Side-chain changes in a nanobody modelled against an acylphosphatase

The target was an acylphosphatase from Actinomycetaceae, with this sequence: MSGDQYLKAVDVVVRGHVQGVGFRYRTMWAADEQGVAGWVRNEYDGSVKIHVEGVEHRVDMFLQTLRRGFPGARVSRLETSRSTPEGLRDFKVVY

The binder was a nanobody of 114 residues, which began as: QVQLQESGGGLVQAGGSLRLSCAASGSTSSPPLMGWYRQAPGKQREFVAISYRDLTGYAGSVKGRFTISRDNAKNTVYLQMNSLEPEDTAVYYCNVISRGRYYWGQGTQVTVSA

Here is the predicted structure of the unmutated complex.
């Protein structure tokens, strides 16, 4: 089926030096650039948790941006798992 | 291409204040993500503050003392630095992301004496 767009949802745990370094706000920027929805949250264990959903290609580009990292942050590992779309319409920093 | 010009650095006594400015010139077609970073001698460049849309964020070490703001008409971001401490001594860099590209200024020195 040429031209079909597939929806994808992914849960992500980001490990490394990723809290207190502007990571959540740069994640929101990355989500806005790709037009994907979801949320990002600091976790008490020092990781950042993300839920992202949207058109599959756009979700994949968003994940690639996270793997490259952001200034002042150091991503040691992205742990991804497939998730179920929640029907979200925007991307938010949550607390 | 975006070019950045920082200004406002200098020498100040502990407890004092400085205001940094970063003017962006060139084409910015989407809401830019703008931020401040700093690098002290012998240390890695570290995050200070970030502004995107209506949201701001700060490093824990500067929260409550530093305020980031923007003038979108002038494509300028500001960093108001109050209650300065010797540990704030660093070269401060402006950073802008526009259309997926990172732009850095050349930096402005801030020196806080005891």
């Amino acid at each position: 089926m040429s031209g079909d767009q597939y929806l994808k949802a992914v849960d992500v745990v980001v490990r490394g030096h990723v809290q207190g370094v502007g990571f959540r706000y740069r994640t929101m920027w990355a989500a806005d650039e790709q037009g994907v929805a979801g949320w990002v949250r600091n976790e008490y264990d020092g990781s950042v948790k993300i839920h992202v959903e949207g058109v599959e290609h756009r979700v994949d580009m968003f994940l690639q941006t996270l793997r490259r990292g952001f200034p002042g942050a150091r991503v040691s590992r992205l742990e991804t798992s497939r998730s179920t779309p929640e029907g979200l319409r925007d991307f938010k920093v949550v607390y | 291409q975006v070019q950045l010009q920082e200004s406002g650095g200098g020498l100040v006594q502990a407890g004092g204040s400085l205001r940094l400015s970063c003017a962006a010139s060139g084409s910015t077609s989407s809401p830019p993500l703008m931020g401040w970073y700093r690098q002290a001698p012998g240390k890695q460049r570290e995050f200070v503050a970030i502004s995107y849309r209506d949201l701001t964020g700060y490093a824990g070490s500067v929260k409550g003392r530093f305020t980031i703001s923007r003038d979108n008409a002038k494509n300028t971001v500001y960093l108001q630095m109050n209650s300065l401490e010797p540990e704030d001594t660093a070269v401060y860099y402006c950073n802008v992301i526009s259309r997926g590209r990172y732009y850095w200024g050349q930096g402005t020195q801030v020196t806080v004496s005891a």

The site centred on a helical stretch of the target carrying Tyr25, Arg26, Met28, Trp29, Asp32 and Glu33. Beside it lay loop residues Gly20 to Gly22, Pro71 and Gly72, and the strand residue Phe91. The nanobody met the helix mainly with its three CDR loops and covered the target's loops with framework residues Tyr37, Phe47 and Trp104. Numbering runs sequentially along each chain and follows no antibody scheme.

All structures and all shifts in binding described here were computed from predicted interfaces, and none was measured. Each round altered the working design, the best one up to that point, and was compared with it.

The first round made G57V in CDR2, which was predicted to destabilize the complex greatly. Gly57 had only grazed the target's Tyr25, and with valine the model could not place the binder reliably. A branched side chain may have crowded this spot or strained a backbone suited to glycine. Glycine was retained.

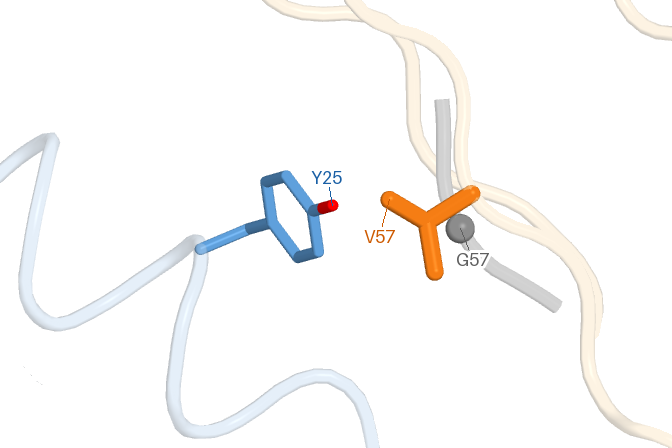
G57V is shown near Tyr25, with the old side chain in gray, the new one in orange and the target's residues in blue. Only one of the repeated predictions is pictured each time, with dashes for its possible hydrogen bonds; the discussion ignores those that don't recur across predictions.

L33D, in CDR1, gave a large predicted loss and was discarded. Leu33 had rested against the target's Arg26 and Trp29, whereas the variant had no dependable binding mode. Aspartate can pair with arginine, but here it probably removed a useful nonpolar surface and put a charge where water was scarce.

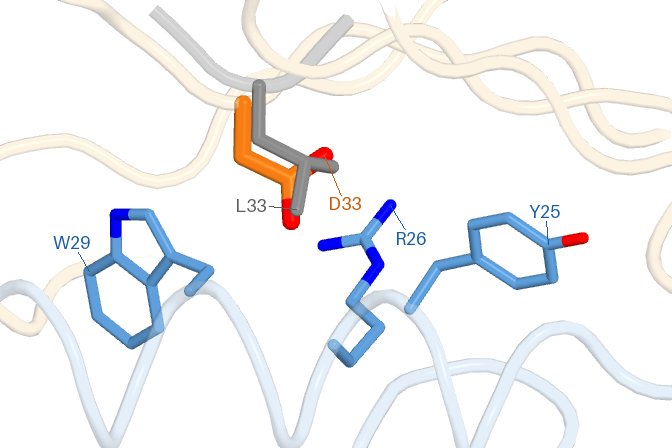
L33D is shown with the target's Tyr25, Arg26 and Trp29.

With I50Y in CDR2, predicted affinity decreased sharply. Ile50 had fitted against the target's Tyr25 and Arg26, and the tyrosine variant yielded no trustworthy arrangement. The long, rigid ring was plausibly too large for this space, and isoleucine stayed.

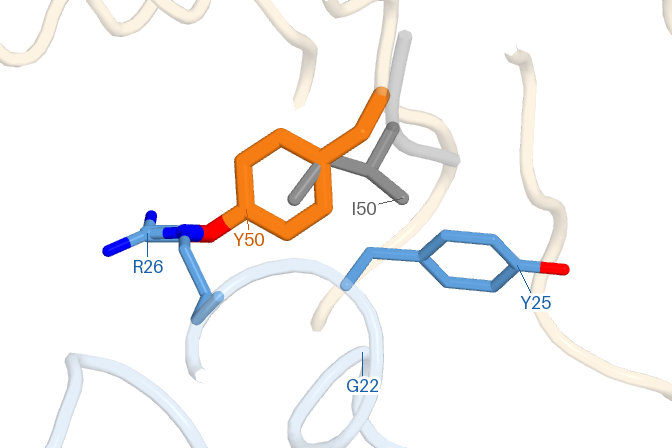
I50Y is shown with the target's Gly22, Tyr25 and Arg26.

Round four combined Y52W in CDR2 with G100F in CDR3, and the modelled interaction got much weaker. Tyr52 had lain against the target's Met28, Trp29 and Asp32 and hydrogen-bonded to that aspartate, while Gly100 had just brushed Trp29. The variant's placement was uncertain, and either enlargement could have been responsible. Neither was kept.

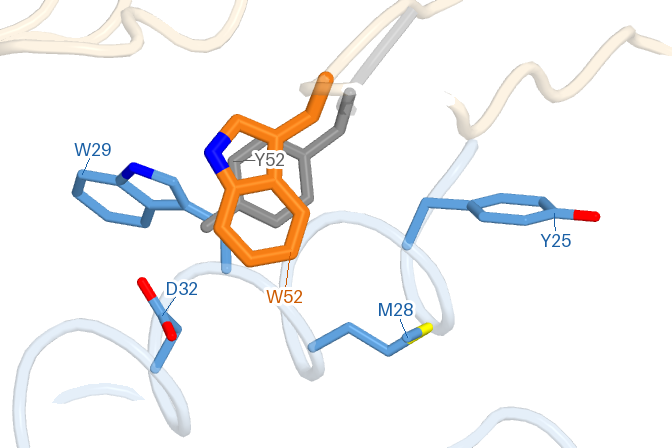
Y52W is shown with the target's Tyr25, Met28, Trp29 and Asp32.

S98L, in CDR3, was predicted to be beneficial. Neither serine nor leucine made a consistent contact with the target, so the contacts did not explain the gain, although an effect on the loop's shape was possible. Leu98 entered the working design.

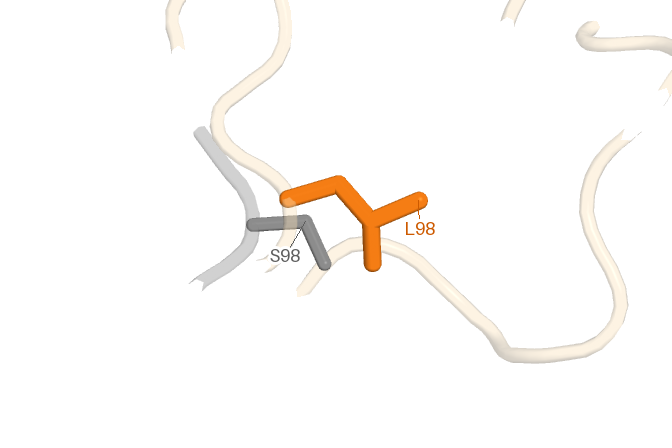
S98L is shown with no target residue close enough to be drawn.

Y52L, in round six, was predicted to be strongly deleterious and was set aside. Tyr52 had covered the target's Met28 and Trp29 and hydrogen-bonded to Asp32, and with leucine no reliable complex emerged. Leucine has neither a flat ring nor a hydroxyl, which suggested that nonpolar character alone was insufficient here.

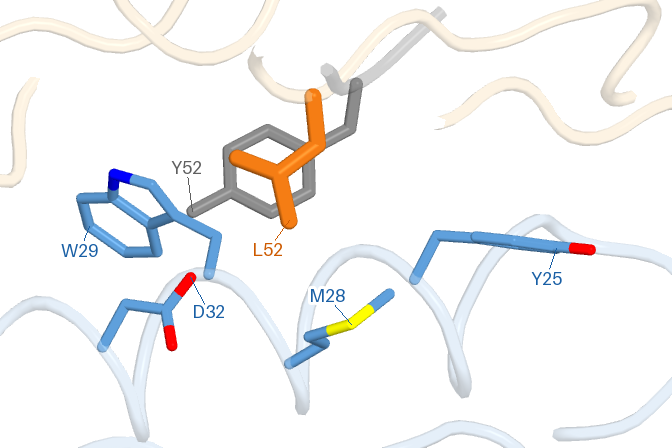
Y52L is shown among the target's Tyr25, Met28, Trp29 and Asp32.

Next came Y52H, a large predicted loss that left tyrosine in place. The model again failed to settle on a binding mode. Histidine is aromatic and can hydrogen-bond, but it is shorter and more polar, and perhaps could not both cover the target's Met28 and Trp29 and reach Asp32.

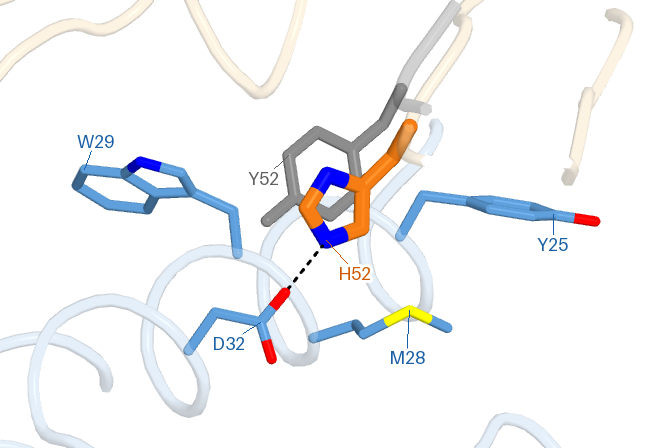
Y52H is shown beside the target's Tyr25, Met28, Trp29 and Asp32.

P32R, in CDR1, was predicted to be neutral. Pro32 had no persistent contact, and the arginine only skimmed the target's Glu33 without forming a salt bridge. Opposite charges that merely come close at an exposed edge often contribute little. The working design kept proline.

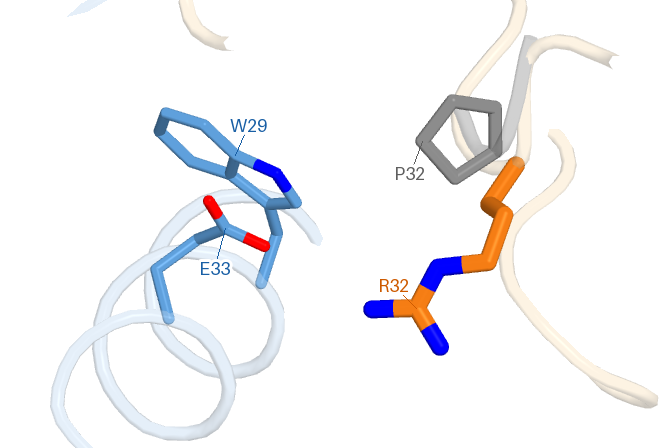
P32R is shown with the target's Trp29 and Glu33.

Round nine paired N95Y and Y102K, both in CDR3, and predicted affinity fell steeply. Asn95 had hydrogen-bonded to the target's Arg26, and Tyr102 had leaned on Pro71. The variant could not be positioned with confidence. Bulk at 95 or a positive charge near Arg26 might have been to blame, but the two were not separated, and both were dropped.

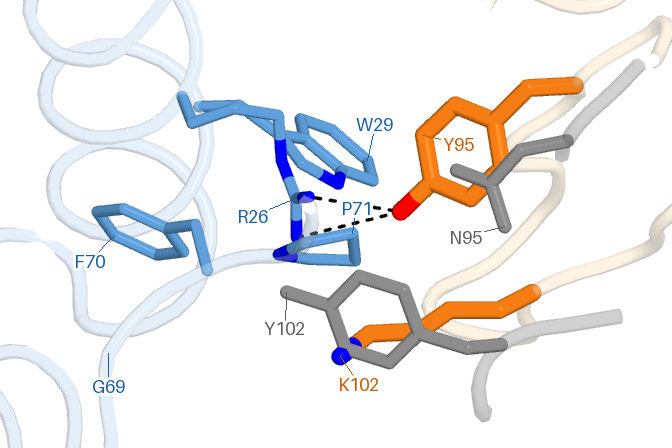
Y102K and N95Y are shown with the target's Arg26, Trp29, Gly69, Phe70 and Pro71.

G57D, in CDR2, was predicted to destabilize the complex. Where glycine had hardly met the target's Tyr25, aspartate pressed against it and formed a salt bridge with Arg24. However, the backbone of the binder's Thr56 lost its hydrogen bond to Tyr25. The new contacts may have come at the cost of a disturbed loop, and the change was not adopted.

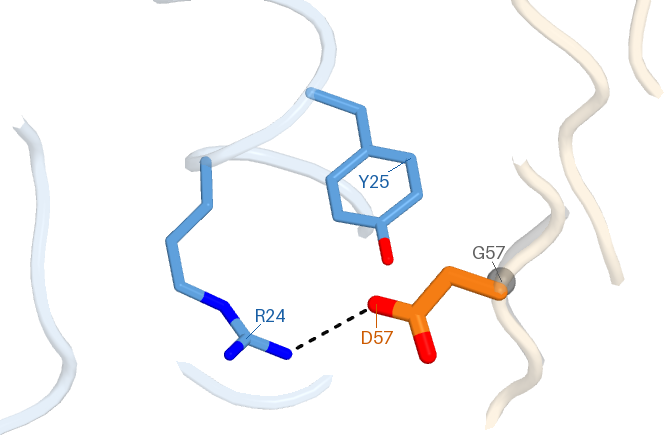
G57D is shown with the target's Arg24 and Tyr25.

I50W and R53L, made together in CDR2, weakened the modelled interaction greatly. Ile50 had contacted the target's Tyr25 and Arg26, while Arg53 had lain along Met28 and formed a salt bridge with Asp32. No credible placement remained. Crowding at 50 and removal of the charge pair were both plausible causes, and the working design took neither change.

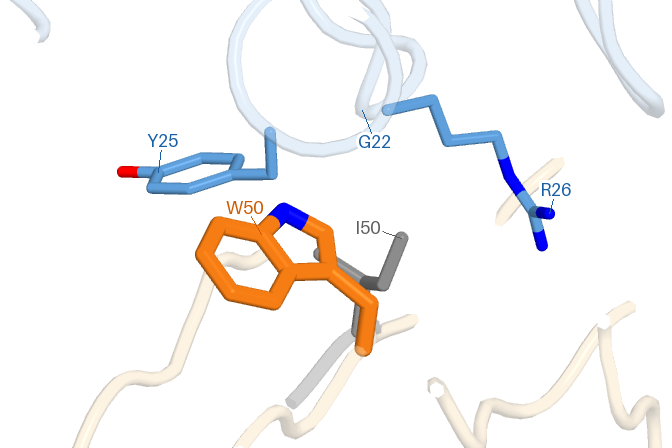
I50W is shown with the target's Gly22, Tyr25 and Arg26, with the variant laid onto the earlier design's pose.

In round twelve, N95D in CDR3 was predicted to be highly deleterious. Asn95 had hydrogen-bonded to the target's Arg26, and an aspartate of nearly the same shape might have seemed a natural partner, yet the model found no dependable complex. The position may need a neutral amide, which can donate as well as accept hydrogen bonds and costs less to bury. Asparagine remained.

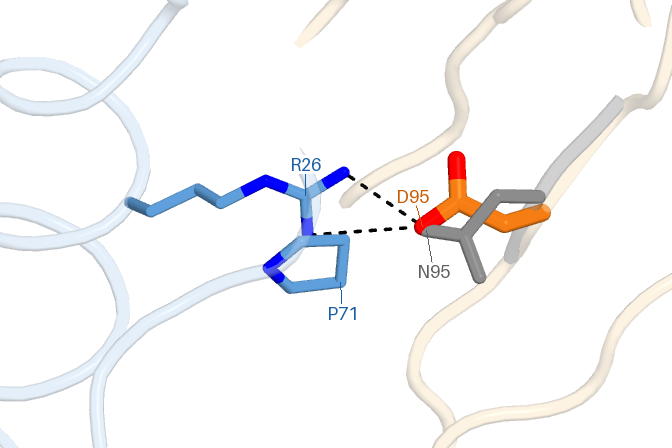
N95D is shown with the target's Arg26 and Pro71.

Round thirteen made L55G in CDR2 and I97G in CDR3, and predicted affinity increased. Leu55 had packed against the target's Tyr25 and Met28, and Ile97 against Trp29, whereas the glycines kept only faint contact with Tyr25 and Trp29, respectively. Meanwhile the backbone of the binder's Gly100 gained a hydrogen bond to Glu33. Less bulk or more flexibility may have let the loops settle better, though neither change could be credited alone. Both were carried forward.

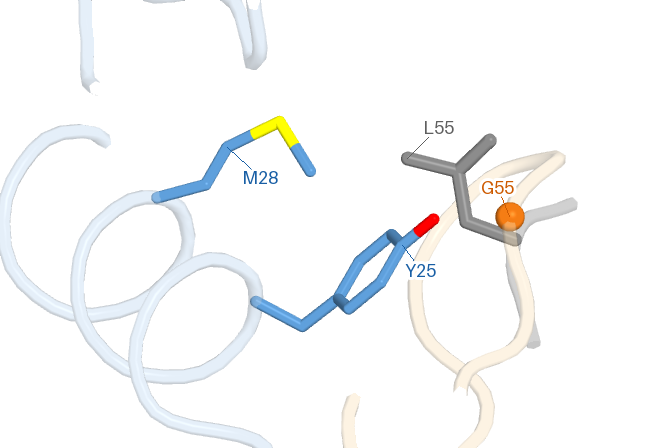
L55G is shown with the target's Tyr25 and Met28.

G55R then left predicted affinity essentially unchanged. Arginine restored close contact with the target's Tyr25, but the hydrogen bond from the binder's Thr56 backbone to that tyrosine disappeared. The two effects may have cancelled, and position 55 appeared able to accommodate a long side chain. Glycine stayed.

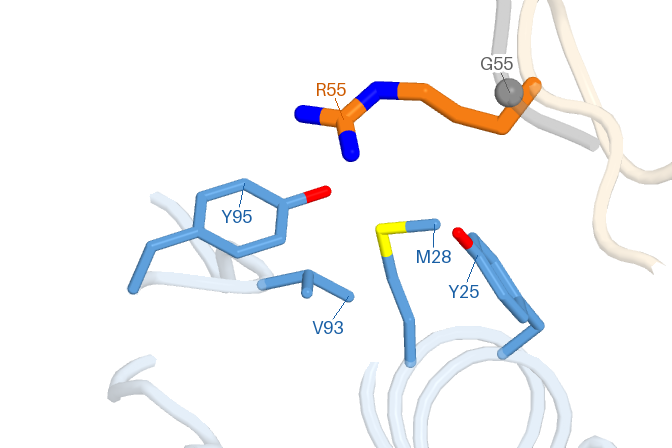
G55R is shown with the target's Tyr25, Met28, Val93 and Tyr95.

The pairing of Y52K in CDR2 with G97S in CDR3 brought a large predicted loss and was rejected. Tyr52 had contacted the target's Met28, Trp29 and Asp32, and Gly97 had lightly touched Trp29, but the variant's position could not be established. Losing the tyrosine was a likely cause, given the earlier rounds, although the serine's share was unknown.

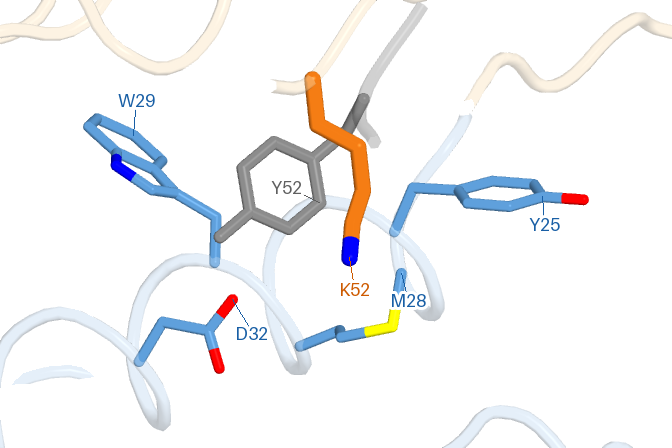
Y52K is shown with the target's Tyr25, Met28, Trp29 and Asp32.

Round sixteen combined G57D in CDR2 with L98A in CDR3, and the pair was predicted to be neutral. Asp57 again bridged to the target's Arg24 and lay against Tyr25, while the binder's Thr56 again lost its backbone hydrogen bond. Alanine, like leucine at this stage, only grazed Trp29. The difference from round ten could have come from L98A or from the glycines adopted since. The working design was unaltered.

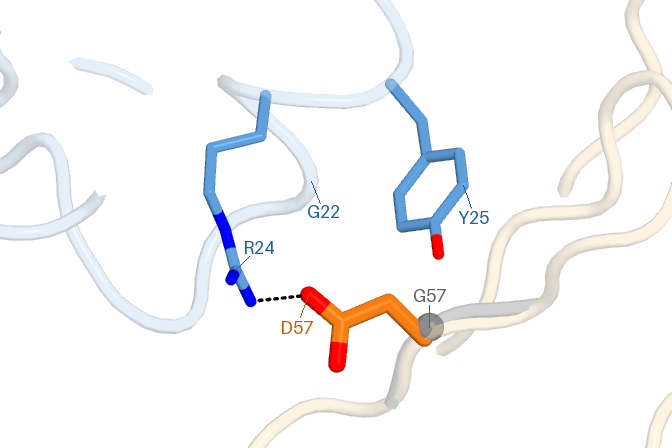
G57D is shown with the target's Gly22, Arg24 and Tyr25.

Y102D, in CDR3, was predicted to stabilize the complex. Tyr102 had by now been lying against the target's Arg26, Trp29 and Pro71. Aspartate exchanged that packing for a salt bridge with Arg26, and the binder's Ile50 ceased to pack against that arginine. The charge pair apparently outweighed the lost contacts, perhaps because 102 was more open to water than 33 or 95, where aspartate had fared badly. Asp102 joined the working design.

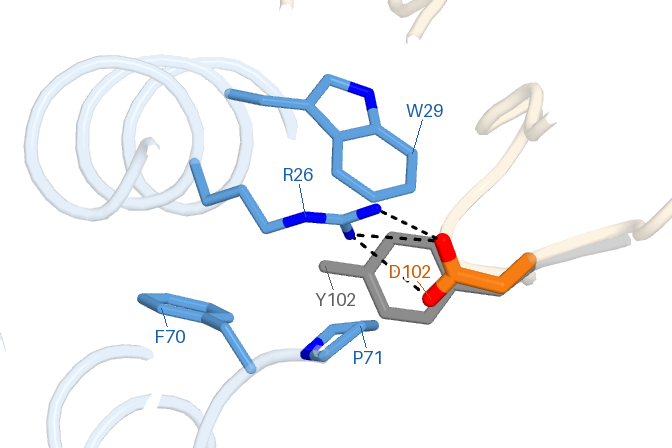
Y102D is shown with the target's Arg26, Trp29, Phe70 and Pro71.

With G57I in CDR2 and N95Y in CDR3, the modelled interaction got far weaker. Isoleucine made fuller contact with the target's Tyr25 than glycine had, and tyrosine hydrogen-bonded to Arg26 as asparagine had. These contacts did not account for the loss, and strain from either larger residue was only a possibility. Both changes were abandoned.

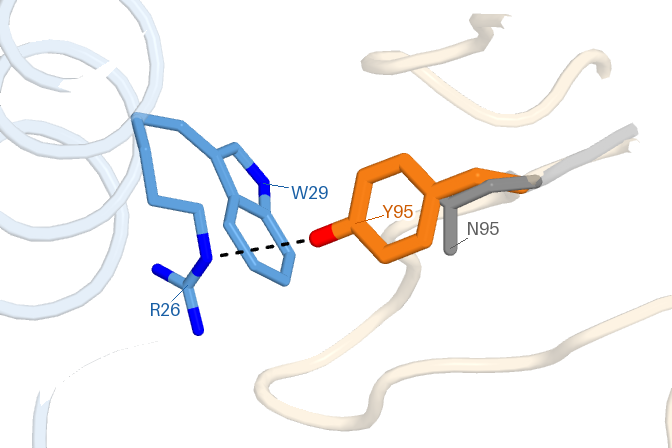
N95Y is shown with the target's Arg26 and Trp29.

Round nineteen made I50W alone in CDR2, and it was predicted to be strongly deleterious. Tryptophan lay against the target's Tyr25 as isoleucine had, but the interface shifted around it. In CDR3, the backbones of Gly97 and Arg99 gained hydrogen bonds to the target's Trp29 and Glu33, respectively, and Asp102 came against Pro71. In CDR2, Arg53 lost its hydrogen bond to the target's Phe91 backbone and Thr56 lost its own to Tyr25. The large ring probably pushed CDR2 out of position, so isoleucine was kept.

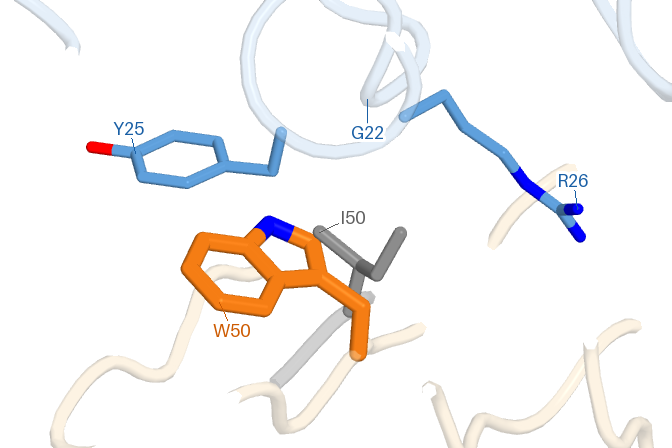
I50W is shown beside the target's Gly22, Tyr25 and Arg26.

The best design overall was the one from round seventeen, carrying L55G, I97G, S98L and Y102D. It showed a large predicted gain over the starting nanobody, and its interface was modelled with confidence. Its sequence was: QVQLQESGGGLVQAGGSLRLSCAASGSTSSPPLMGWYRQAPGKQREFVAISYRDGTGYAGSVKGRFTISRDNAKNTVYLQMNSLEPEDTAVYYCNVGLRGRDYWGQGTQVTVSA

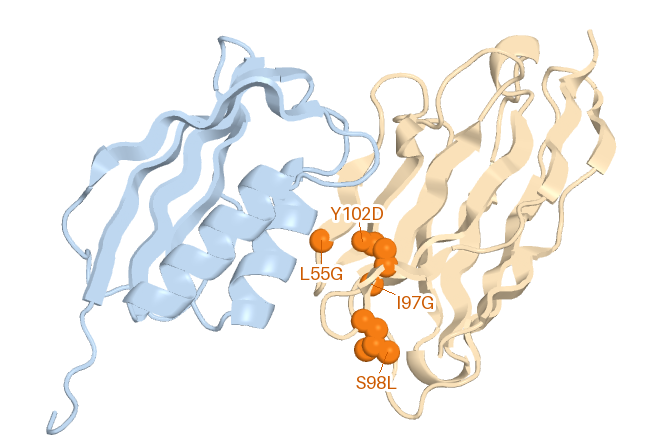
The whole final complex is shown with the target in pale blue, the binder in pale orange and the side chains that differ from the start as orange spheres.

Taken together, the predictions favored a binder that fitted the target's helix with moderately sized nonpolar side chains, namely Leu33 against Arg26 and Trp29, and Ile50 against Tyr25. They favored tyrosine at binder position 52, where the ring covered Tyr25, Met28 and Trp29 and the residue hydrogen-bonded to Asp32. The target's Arg26 was best served by a neutral asparagine at 95 and an aspartate at 102. The glycine pair at 55 and 97 was also favored, as was leucine at 98, though alanine there was tolerated alongside G57D.

Other binder contacts supported the modelled interface without being tested singly. Arg53 paired with the target's Asp32 and reached the Phe91 backbone, and the backbones of Thr56 and Gly100 bonded to Tyr25 and Glu33. In the framework, Tyr37 hydrogen-bonded to Arg26 and joined Trp104 against Pro71, while Phe47 covered Gly20 to Gly22.

The predictions argued against large aromatic rings at binder position 50, aspartate at 33 or 95, and every replacement tried for Tyr52. They gave no reason to replace Gly57, least of all with a branched side chain. An added salt bridge was not enough in itself, since the predictions favored an acid facing the target's Arg26 from position 102 but showed no gain from one facing Arg24 from position 57.